The target was a UspA domain protein from Thermoproteaceae, possibly one domain of a longer chain: MFSKILVATDGSQYSDKALEVAIGLAKAFNSNLYIIHVVEEDKVAMAASTMPIMVNVIDDMVKIGNEILNKAKAKASEAGVNADIILARGNAADKILENADKLNVDLIVVGSRGLRGLARFLLGSVSEKVARHSSKPVLIVK

The starting design was a 64-residue minibinder: NNPDEQEVELVKNGASDEEIAVLLRAIVPLLPRPGIVVLPREIRPGVIRILYGRPEAVARAAAQ

Co-folded model of the target and the binder:
């Protein structure tokens, strides 16, 4: 039961709590753990001025996203959980749901908050959308 | 983060009652400890809020 678990991370302290819970559950159920990070390209479009600037910013976001995923995978490995990492680009809720369906996961784990400050206005929208549109149980770690 | 206080929400969606029961038992990683209480409540159809922490903190959160 719960053989496939998907957890979303943005590298924030809030998503770290969700990751720790997901790792613990994966250990308890002997699950395959999938760790997803979504590069949110649409947030760059609000500030974008030219194509070359957008490309450089997105490349930096992808680099940071891979660092976040590698750290998360290492944390899972320290707990004896071999996790697969997924970097996606686009809308966070949409990509989380898309990958959950593609992988046929049994559980989705998300944090209730993202990065502090500006993310406060966007906080909860990803978790609310994922929980509302998922056919699978969703655990929101607050 | 306060390790003595934690809140999670479980949105059941398509999970069976048996699956939810098994998941709830695993989400609470420690059995009851001295000074720590666990309060799972269905706060609306299909959504279980799980509070745990010291009794006064849980009581305060539950009053919200």
């Amino acid at each position: 039961m719960f053989s496939k678990i998907l957890v979303a991370t943005d590298g924030s302290q809030y998503s770290d709590k969700a990751l720790e819970v997901a790792i613990g559950l994966a250990k308890a159920f002997n699950s395959n753990l999938y760790i997803i990070h979504v590069v949110e390209e649409d947030k760059v479009a609000m500030a974008a001025s030219t194509m070359p600037i957008m490309v450089n910013v997105i490349d930096d976001m992808v680099k940071i996203g891979n660092e976040i995923l590698n750290k998360a995978k290492a944390k899972a490995s320290e707990a004896g959980v071999n996790a697969d990492i997924i970097l996606a680009r686009g809308n966070a809720a949409d990509k989380i749901l898309e990958n959950a369906d593609k992988l046929n996961v049994d559980l989705i784990v998300v944090g209730s908050r993202g990065l502090r400050g500006l993310a406060r206005f966007l906080l909860g929208s990803v978790s609310e959308k994922v929980a509302r549109h998922s056919s699978k149980p969703v655990l929101i770690v607050k | 983060n306060n390790p003595d206080e934690q809140e999670v929400e479980l949105v059941k969606n398509g999970a069976s009652d048996e699956e939810i029961a098994v998941l709830l038992r695993a989400i609470v990683p420690l059995l009851p400890r001295p000074g720590i209480v666990v309060l799972p409540r269905e706060i609306r159809p299909g959504v279980i809020r799980i509070l745990y922490g010291r009794p006064e903190a849980v009581a305060r959160a539950a009053a919200q």

The site centred on a strand at the target's C-terminus. The binder's first strand paired with it through backbone hydrogen bonds to target Val138, Ile140 and Lys142. The following binder loop met the target loop from Ser134 to Pro137, and the binder's first helix covered a hydrophobic patch that included target Phe2, Leu25, Phe29 and Leu107.

Every gain, loss and neutral result here, like every structure, was a computational estimate rather than a measurement. Each variant was built on the running best, initially the starting design, and its replacements were carried forward only where stated.

## Variant 1: Lys12His/Leu23Arg

Binder Lys12 only grazed target Lys136 and Pro137, whereas Leu23, in the binder's helix, sat against target Phe2, Leu25, Phe29 and Leu107. For Lys12His/Leu23Arg, the predicted binding verdict was strongly unfavorable. The binder could no longer be placed reliably on the target. Burying a charged arginine in a hydrophobic patch was the likelier cause, although the replacements were not tested separately.

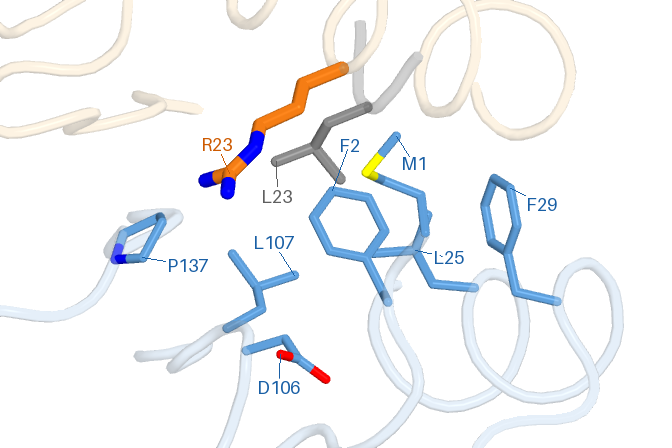
Leu23Arg, with the old side chain gray, the new one orange, and target residues including Phe2, Leu25, Phe29 and Leu107 blue. Here and below, any dashes link polar atoms that lie close in one sampled model; the discussion ignores those that don't recur across predictions.

## Variant 2: Val8Ile

Val8, on the binder's strand, touched target Leu139 and Val141. Computed against the running best, Val8Ile came out flat for binding. Isoleucine met the same partners, and binder Ile27 picked up target Leu25. Exchanging one β-branched hydrophobic residue for another apparently changed little.

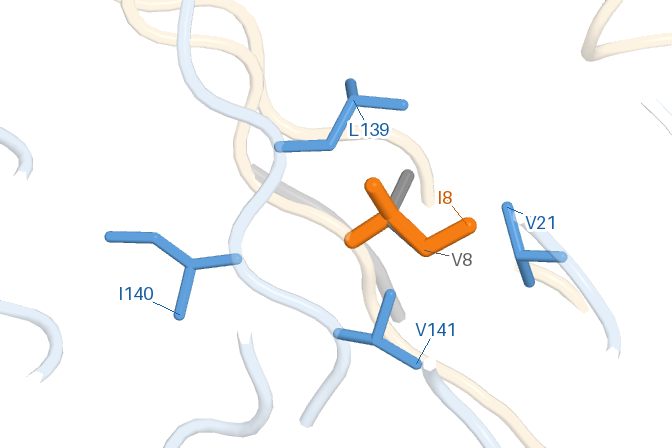
Val8Ile with target Val21, Leu139, Ile140 and Val141.

## Variant 3: Val22Lys/Leu23Phe

In the binder's helix, Val22 rested on target Met1 and Phe29, while its neighbour Leu23 filled the hydrophobic patch. For binding to the target, Val22Lys/Leu23Phe was predicted to be highly detrimental. The lysine hardly reached target Phe29, and the phenylalanine traded target Phe29 and Leu107 for Leu139. The backbone hydrogen bond from binder Gly14 to target Ser135 also disappeared. The bulky ring may have unseated the helix, but the new charge could have contributed.

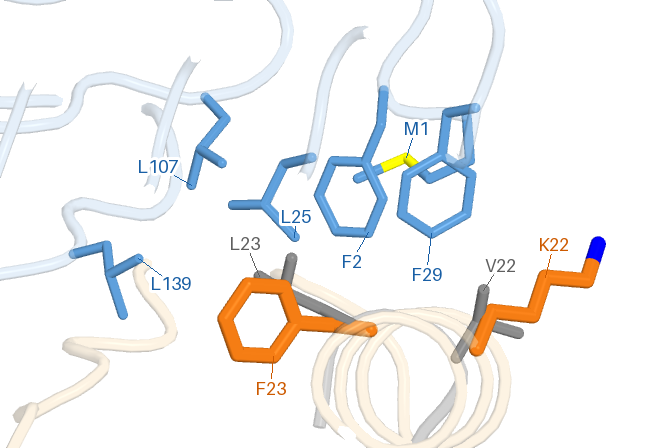
Val22Lys/Leu23Phe with target Met1, Phe2, Leu25, Phe29, Leu107 and Leu139.

## Variant 4: Ala15Gly

Ala15, in the binder's loop, leaned on target Pro137. Binding was modelled for Ala15Gly, which neither helped nor hurt. Glycine gave up most of that contact, but binder Ile20 now reached target Pro137 and binder Glu18 reached target Met1, perhaps compensating for the missing methyl group.

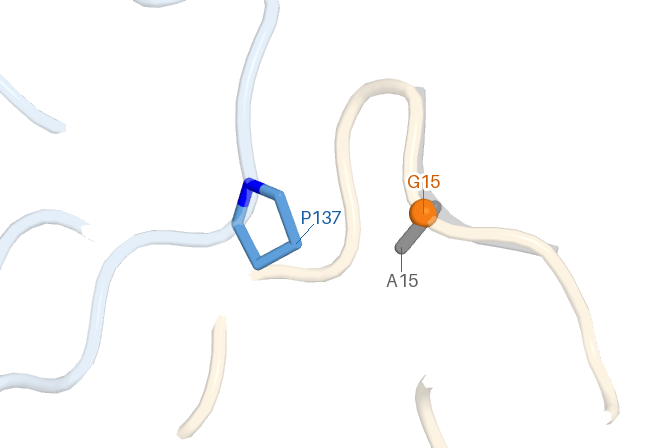
Ala15Gly with target Pro137.

## Variant 5: Val8Met

The short side chain of binder Val8 contacted Leu139 and Val141 on the target's strand. When Val8Met was introduced into the running best, predicted binding improved. Methionine kept both partners and extended to Val21 on a target helix. Its longer, unbranched chain probably reached hydrophobic surface that valine and isoleucine could not. This variant became the running best, carrying Met8 forward.

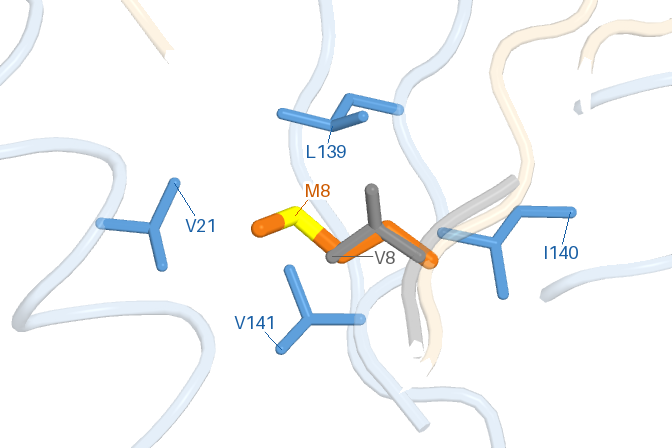
Val8Met with target Val21, Leu139, Ile140 and Val141.

## Variant 6: Asn13Ile/Gly14Ile

Binder Asn13 hydrogen-bonded to the backbone of target Ala131, Ser134 and Lys136, and binder Gly14 to that of target Ser135. The computed verdict on Asn13Ile/Gly14Ile was strongly unfavorable for binding, and no dependable bound arrangement emerged. Isoleucine has no amide to make asparagine's hydrogen bonds, and adjacent β-branched residues may also have strained the loop.

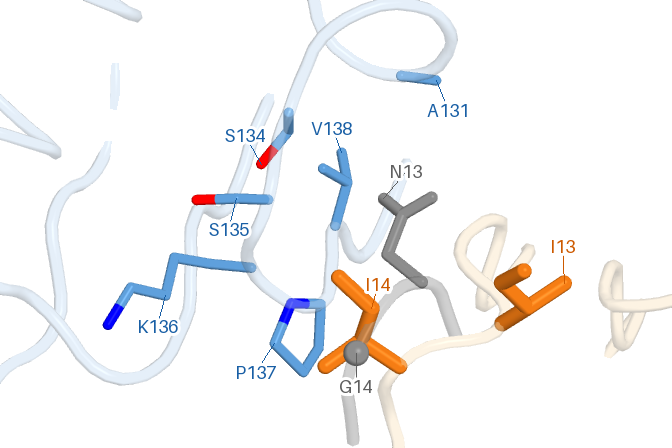
Asn13Ile/Gly14Ile with target Ala131 and Ser134 through Val138.

## Variant 7: Met8Lys/Asn13Gly

Binder Met8 lay against target Val21, Leu139 and Val141, while binder Asn13 bonded to the target's backbone. Compared with the running best, Met8Lys/Asn13Gly was computed to be sharply negative for binding. Lysine retained methionine's partners, but glycine lost the hydrogen bonds and merely brushed the target loop. Either that loss or a charge among hydrophobic residues could have explained the drop.

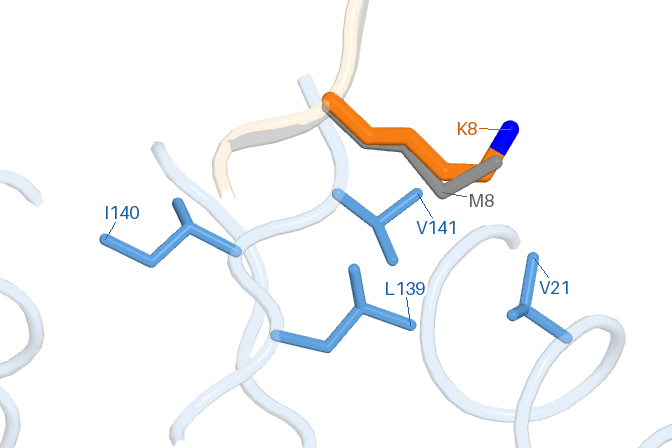
Met8Lys with target Val21, Leu139, Ile140 and Val141.

## Variant 8: Glu9Asp/Leu10Tyr

Binder Glu9 made a backbone hydrogen bond with target Ile140 and a salt bridge with target Lys142, and binder Leu10 touched target Leu139. For binding, Glu9Asp/Leu10Tyr was predicted to be detrimental. Aspartate preserved both interactions, and tyrosine added target Phe2 and Pro137. However, the binder lost its hydrogen bonds to target Ala131 and Ser135, and its Arg49 approached the like-charged target Lys142. Accommodating the ring may have displaced the loop, so that new contacts came at the expense of existing ones.

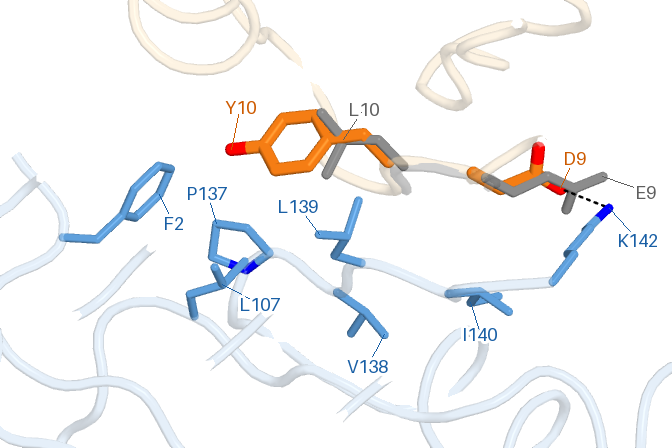
Glu9Asp/Leu10Tyr with target residues including Phe2, Pro137, Leu139, Ile140 and Lys142.

## Variant 9: Gly14Ala

Binder Gly14 met target Ser135 backbone to backbone. Binding was estimated for Gly14Ala, which made no appreciable difference. The hydrogen bond survived, while binder Asn13 gained contact with target Ser135 and binder Leu30 with target Val21. The loop apparently did not need glycine's unusual flexibility here.

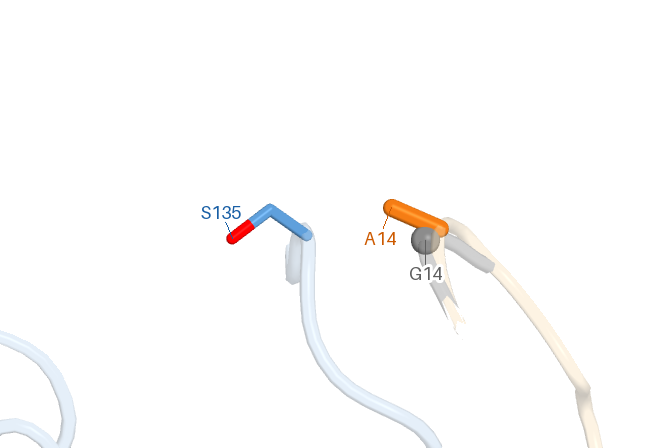
Gly14Ala with target Ser135.

## Variant 10: Leu30Ile

Further along the binder's helix, Leu30 lay over target Gly24 and Leu25. With Leu30Ile in the running best, predicted binding held steady. Isoleucine kept those contacts and added target Val21, suggesting that either hydrophobic shape suited this part of the patch.

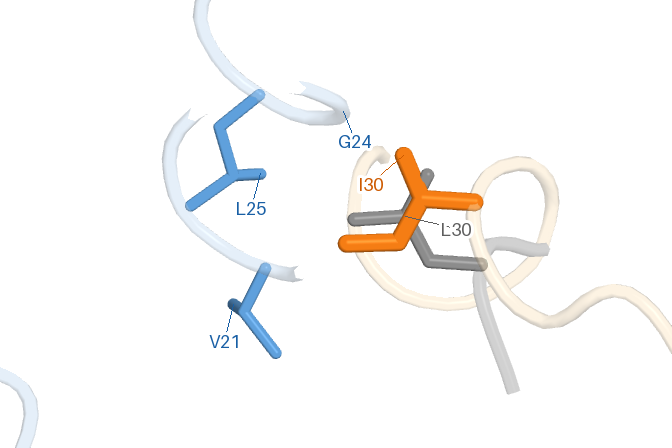
Leu30Ile with target Val21, Gly24 and Leu25.

## Variant 11: Lys12Pro/Gly14Asn

Binder Lys12 skimmed target Lys136 and Pro137, and binder Gly14 bonded to target Ser135. For Lys12Pro/Gly14Asn, the modelled binding verdict was unfavorable. Proline stayed at the margin, while asparagine kept the backbone bond and also pressed against target Ser135. The contacts did not explain the decline, though proline might have restricted the loop's shape.

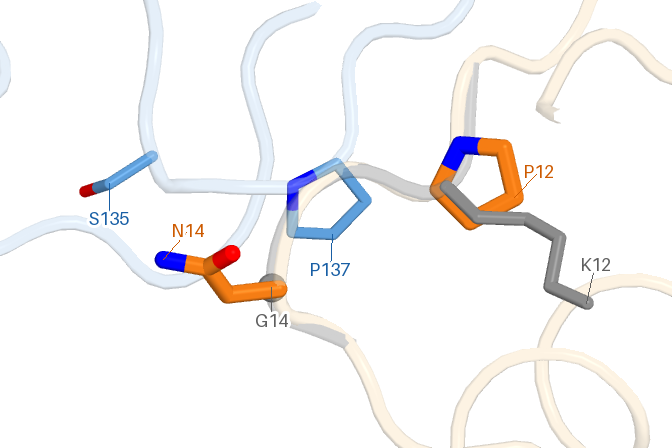
Lys12Pro/Gly14Asn with target Ser135 and Pro137.

## Variant 12: Val11Trp/Val22Leu

Binder Val11 touched target Ala131 and paired with the backbone of target Val138, while binder Val22 contacted target Met1 and Phe29. Against the running best, the computed outcome of Val11Trp/Val22Leu was flat. Tryptophan kept valine's interactions and added target Arg132, whereas leucine lost target Phe29. Both replacements may have been harmless, or a gain and a loss may have cancelled.

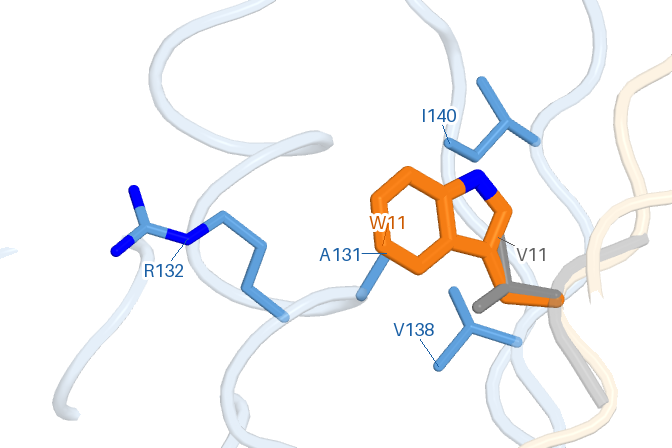
Val11Trp with target Ala131, Arg132, Val138 and Ile140.

## Variant 13: Leu10Val/Ala15Pro

Binder Leu10 and Ala15 rested on target Leu139 and Pro137, respectively. Leu10Val/Ala15Pro was predicted to be very detrimental to binding. The shorter valine scarcely reached target Leu139. Proline held alanine's contact, but binder Gly14 lost its bond to target Ser135 and binder Leu23 left target Phe29. Poorer packing, a stiffened loop or both could have been responsible.

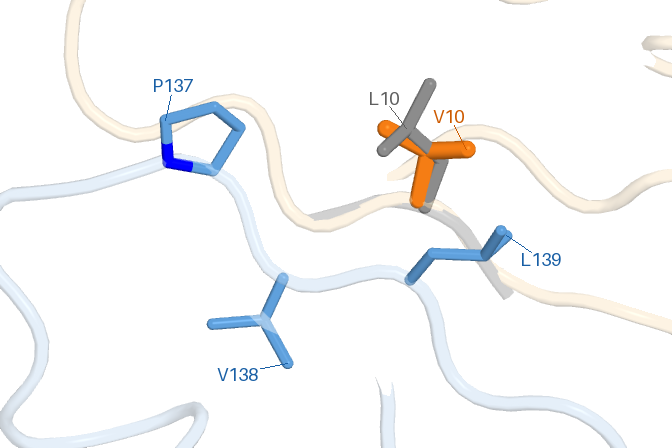
Leu10Val with target Pro137, Val138 and Leu139.

## Variant 14: Ala15Ile

Binder Ala15 offered only a methyl side chain to target Pro137. Binding was modelled for Ala15Ile, which hurt it. Isoleucine still touched that proline, but despite some new contacts elsewhere, binder Val11 and Asn13 let go of target Ala131, and binder Gly14 lost its bond to target Ser135. Since glycine had been tolerated here, the extra bulk probably pushed the loop out of position.

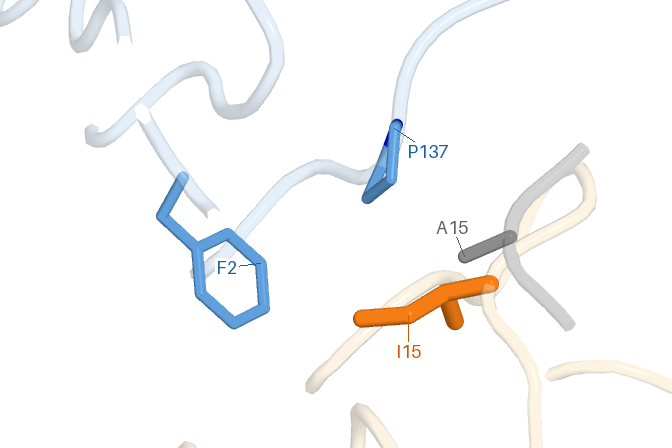
Ala15Ile with target Phe2 and Pro137.

## Variant 15: Leu23Met

Binder Leu23 nestled among target Phe2, Leu25, Phe29 and Leu107. When Leu23Met was introduced, predicted binding declined. Methionine retained only target Phe2 and Leu107. Hydrophobicity alone therefore seemed insufficient, and leucine's forked end probably covered the patch better than a linear chain.

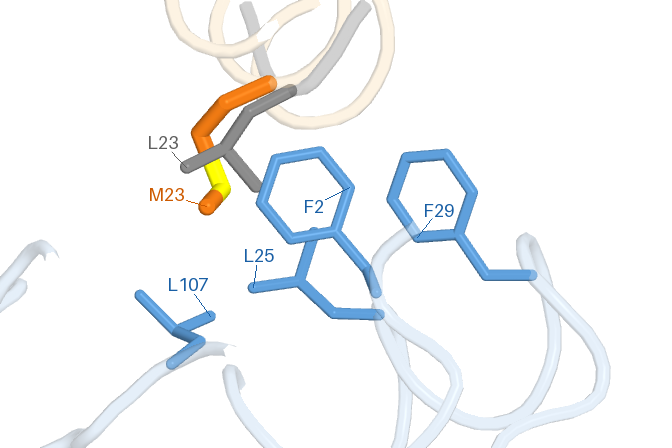
Leu23Met with target Phe2, Leu25, Phe29 and Leu107.

## Variant 16: Leu10Lys

Binder Leu10 made a hydrophobic contact with target Leu139 across the paired strands. The predicted binding verdict on Leu10Lys was strongly unfavorable. The modelling gave no trustworthy complex from which to read contacts. A plausible cause was the cost of stripping water from a charged amine in a nonpolar setting.

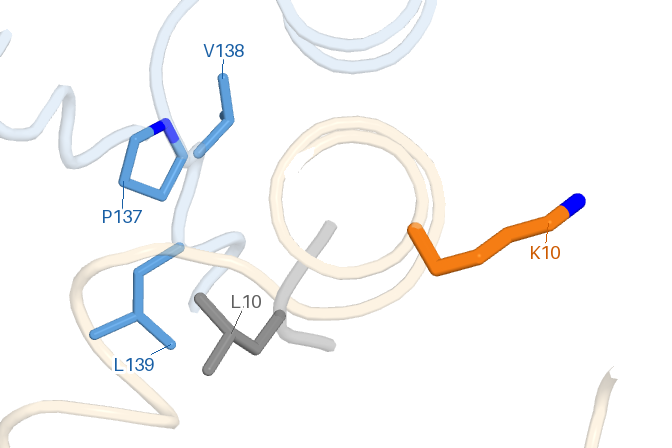
Leu10Lys laid onto the earlier design's pose, with target Pro137, Val138 and Leu139.

## Variant 17: Glu7Leu

In the running best, binder Glu7 lay against target Lys142, making both a backbone hydrogen bond and a salt bridge. The computed outcome of Glu7Leu was sharply negative for binding. Leucine found no consistent partner, the binder shifted, and its loop lost hydrogen bonds to target Ser135 and Lys136. The charge pair had probably helped to hold the strand, and with it the loop, in place.

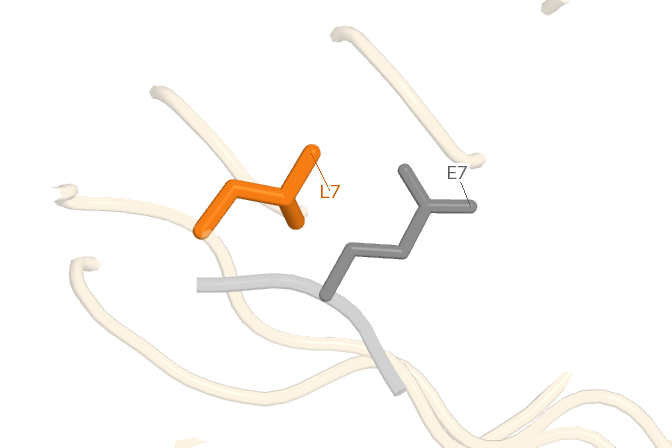
Glu7Leu, with the old binder laid onto the new pose and no target residue near enough to draw.

## Variant 18: Leu10Glu/Val22Met

Binder Leu10 faced target Leu139, and binder Val22 faced target Met1 and Phe29. For binding to the target, Leu10Glu/Val22Met was predicted to be highly detrimental. Both new residues kept those partners, but binder Gly14 lost its bond to target Ser135 and binder Leu23 slipped off target Phe29. Given the lysine result, charge at position 10 was the likelier cause, although the methionine could not be excluded.

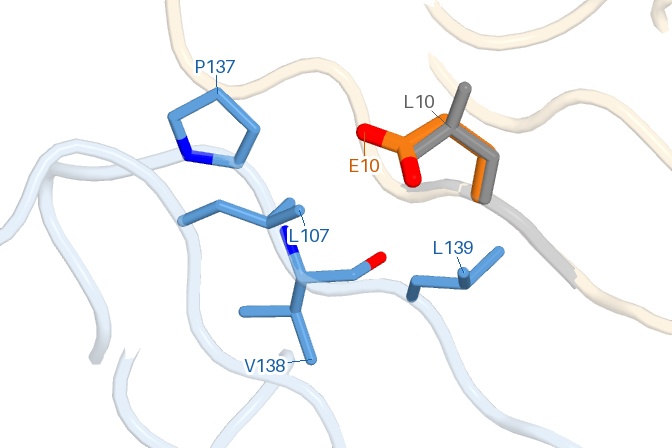
Leu10Glu with target Leu107, Pro137, Val138 and Leu139.

## Variant 19: Glu5Leu/Pro29Arg

Neither Glu5, on the binder's strand, nor Pro29, in its helix, had a lasting contact with the target. Binding was modelled for Glu5Leu/Pro29Arg, which helped it, and both replacements entered the running best. The new residues had no consistent target partners either, so contacts did not explain the gain. Removing a proline may have steadied the helix, or leucine may have suited the strand, but neither could be credited alone.

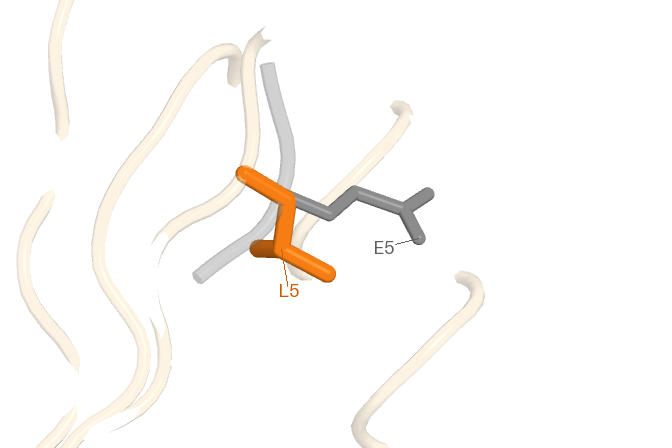
Glu5Leu, with no target residue near enough to draw.

## The final design

The overall best carried Glu5Leu/Val8Met/Pro29Arg and was predicted to bind far better than the starting design, with a confidently modelled interface.

Its sequence was: NNPDLQEMELVKNGASDEEIAVLLRAIVRLLPRPGIVVLPREIRPGVIRILYGRPEAVARAAAQ

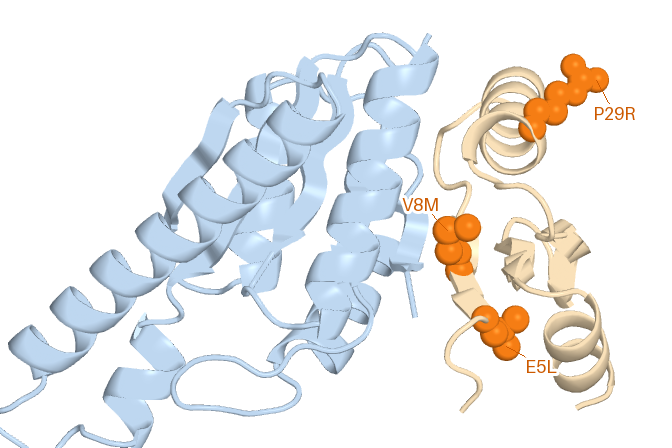
The final complex, with the target pale blue, the binder pale orange and the side chains of Glu5Leu/Val8Met/Pro29Arg as orange spheres.

The predictions favored a binder strand paired with target residues 138 to 142. Along it, they preferred glutamate at position 7 opposite target Lys142, a long hydrophobic methionine at 8 reaching target Val21, and leucine at 10 against target Leu139. Every variant with a charged, shorter or aromatic residue at binder position 10 fared worse, though only lysine was tested alone.

In the binder's loop, they favored Asn13 for its hydrogen bonds to the target backbone, followed by glycine or alanine at 14 and 15. In the helix, Leu23 best fitted the patch of target Phe2, Leu25, Phe29 and Leu107, while binder position 30 accepted leucine or isoleucine. Away from the contacts, binder Leu5 and Arg29 were favored as a pair.

The predictions argued against charge on the binder's hydrophobic face, bulk at position 15 and, less certainly, proline in the loop. They also disfavored changes that pulled the loop from the target, since every variant that lost the backbone hydrogen bond to target Ser135 was predicted to bind less well.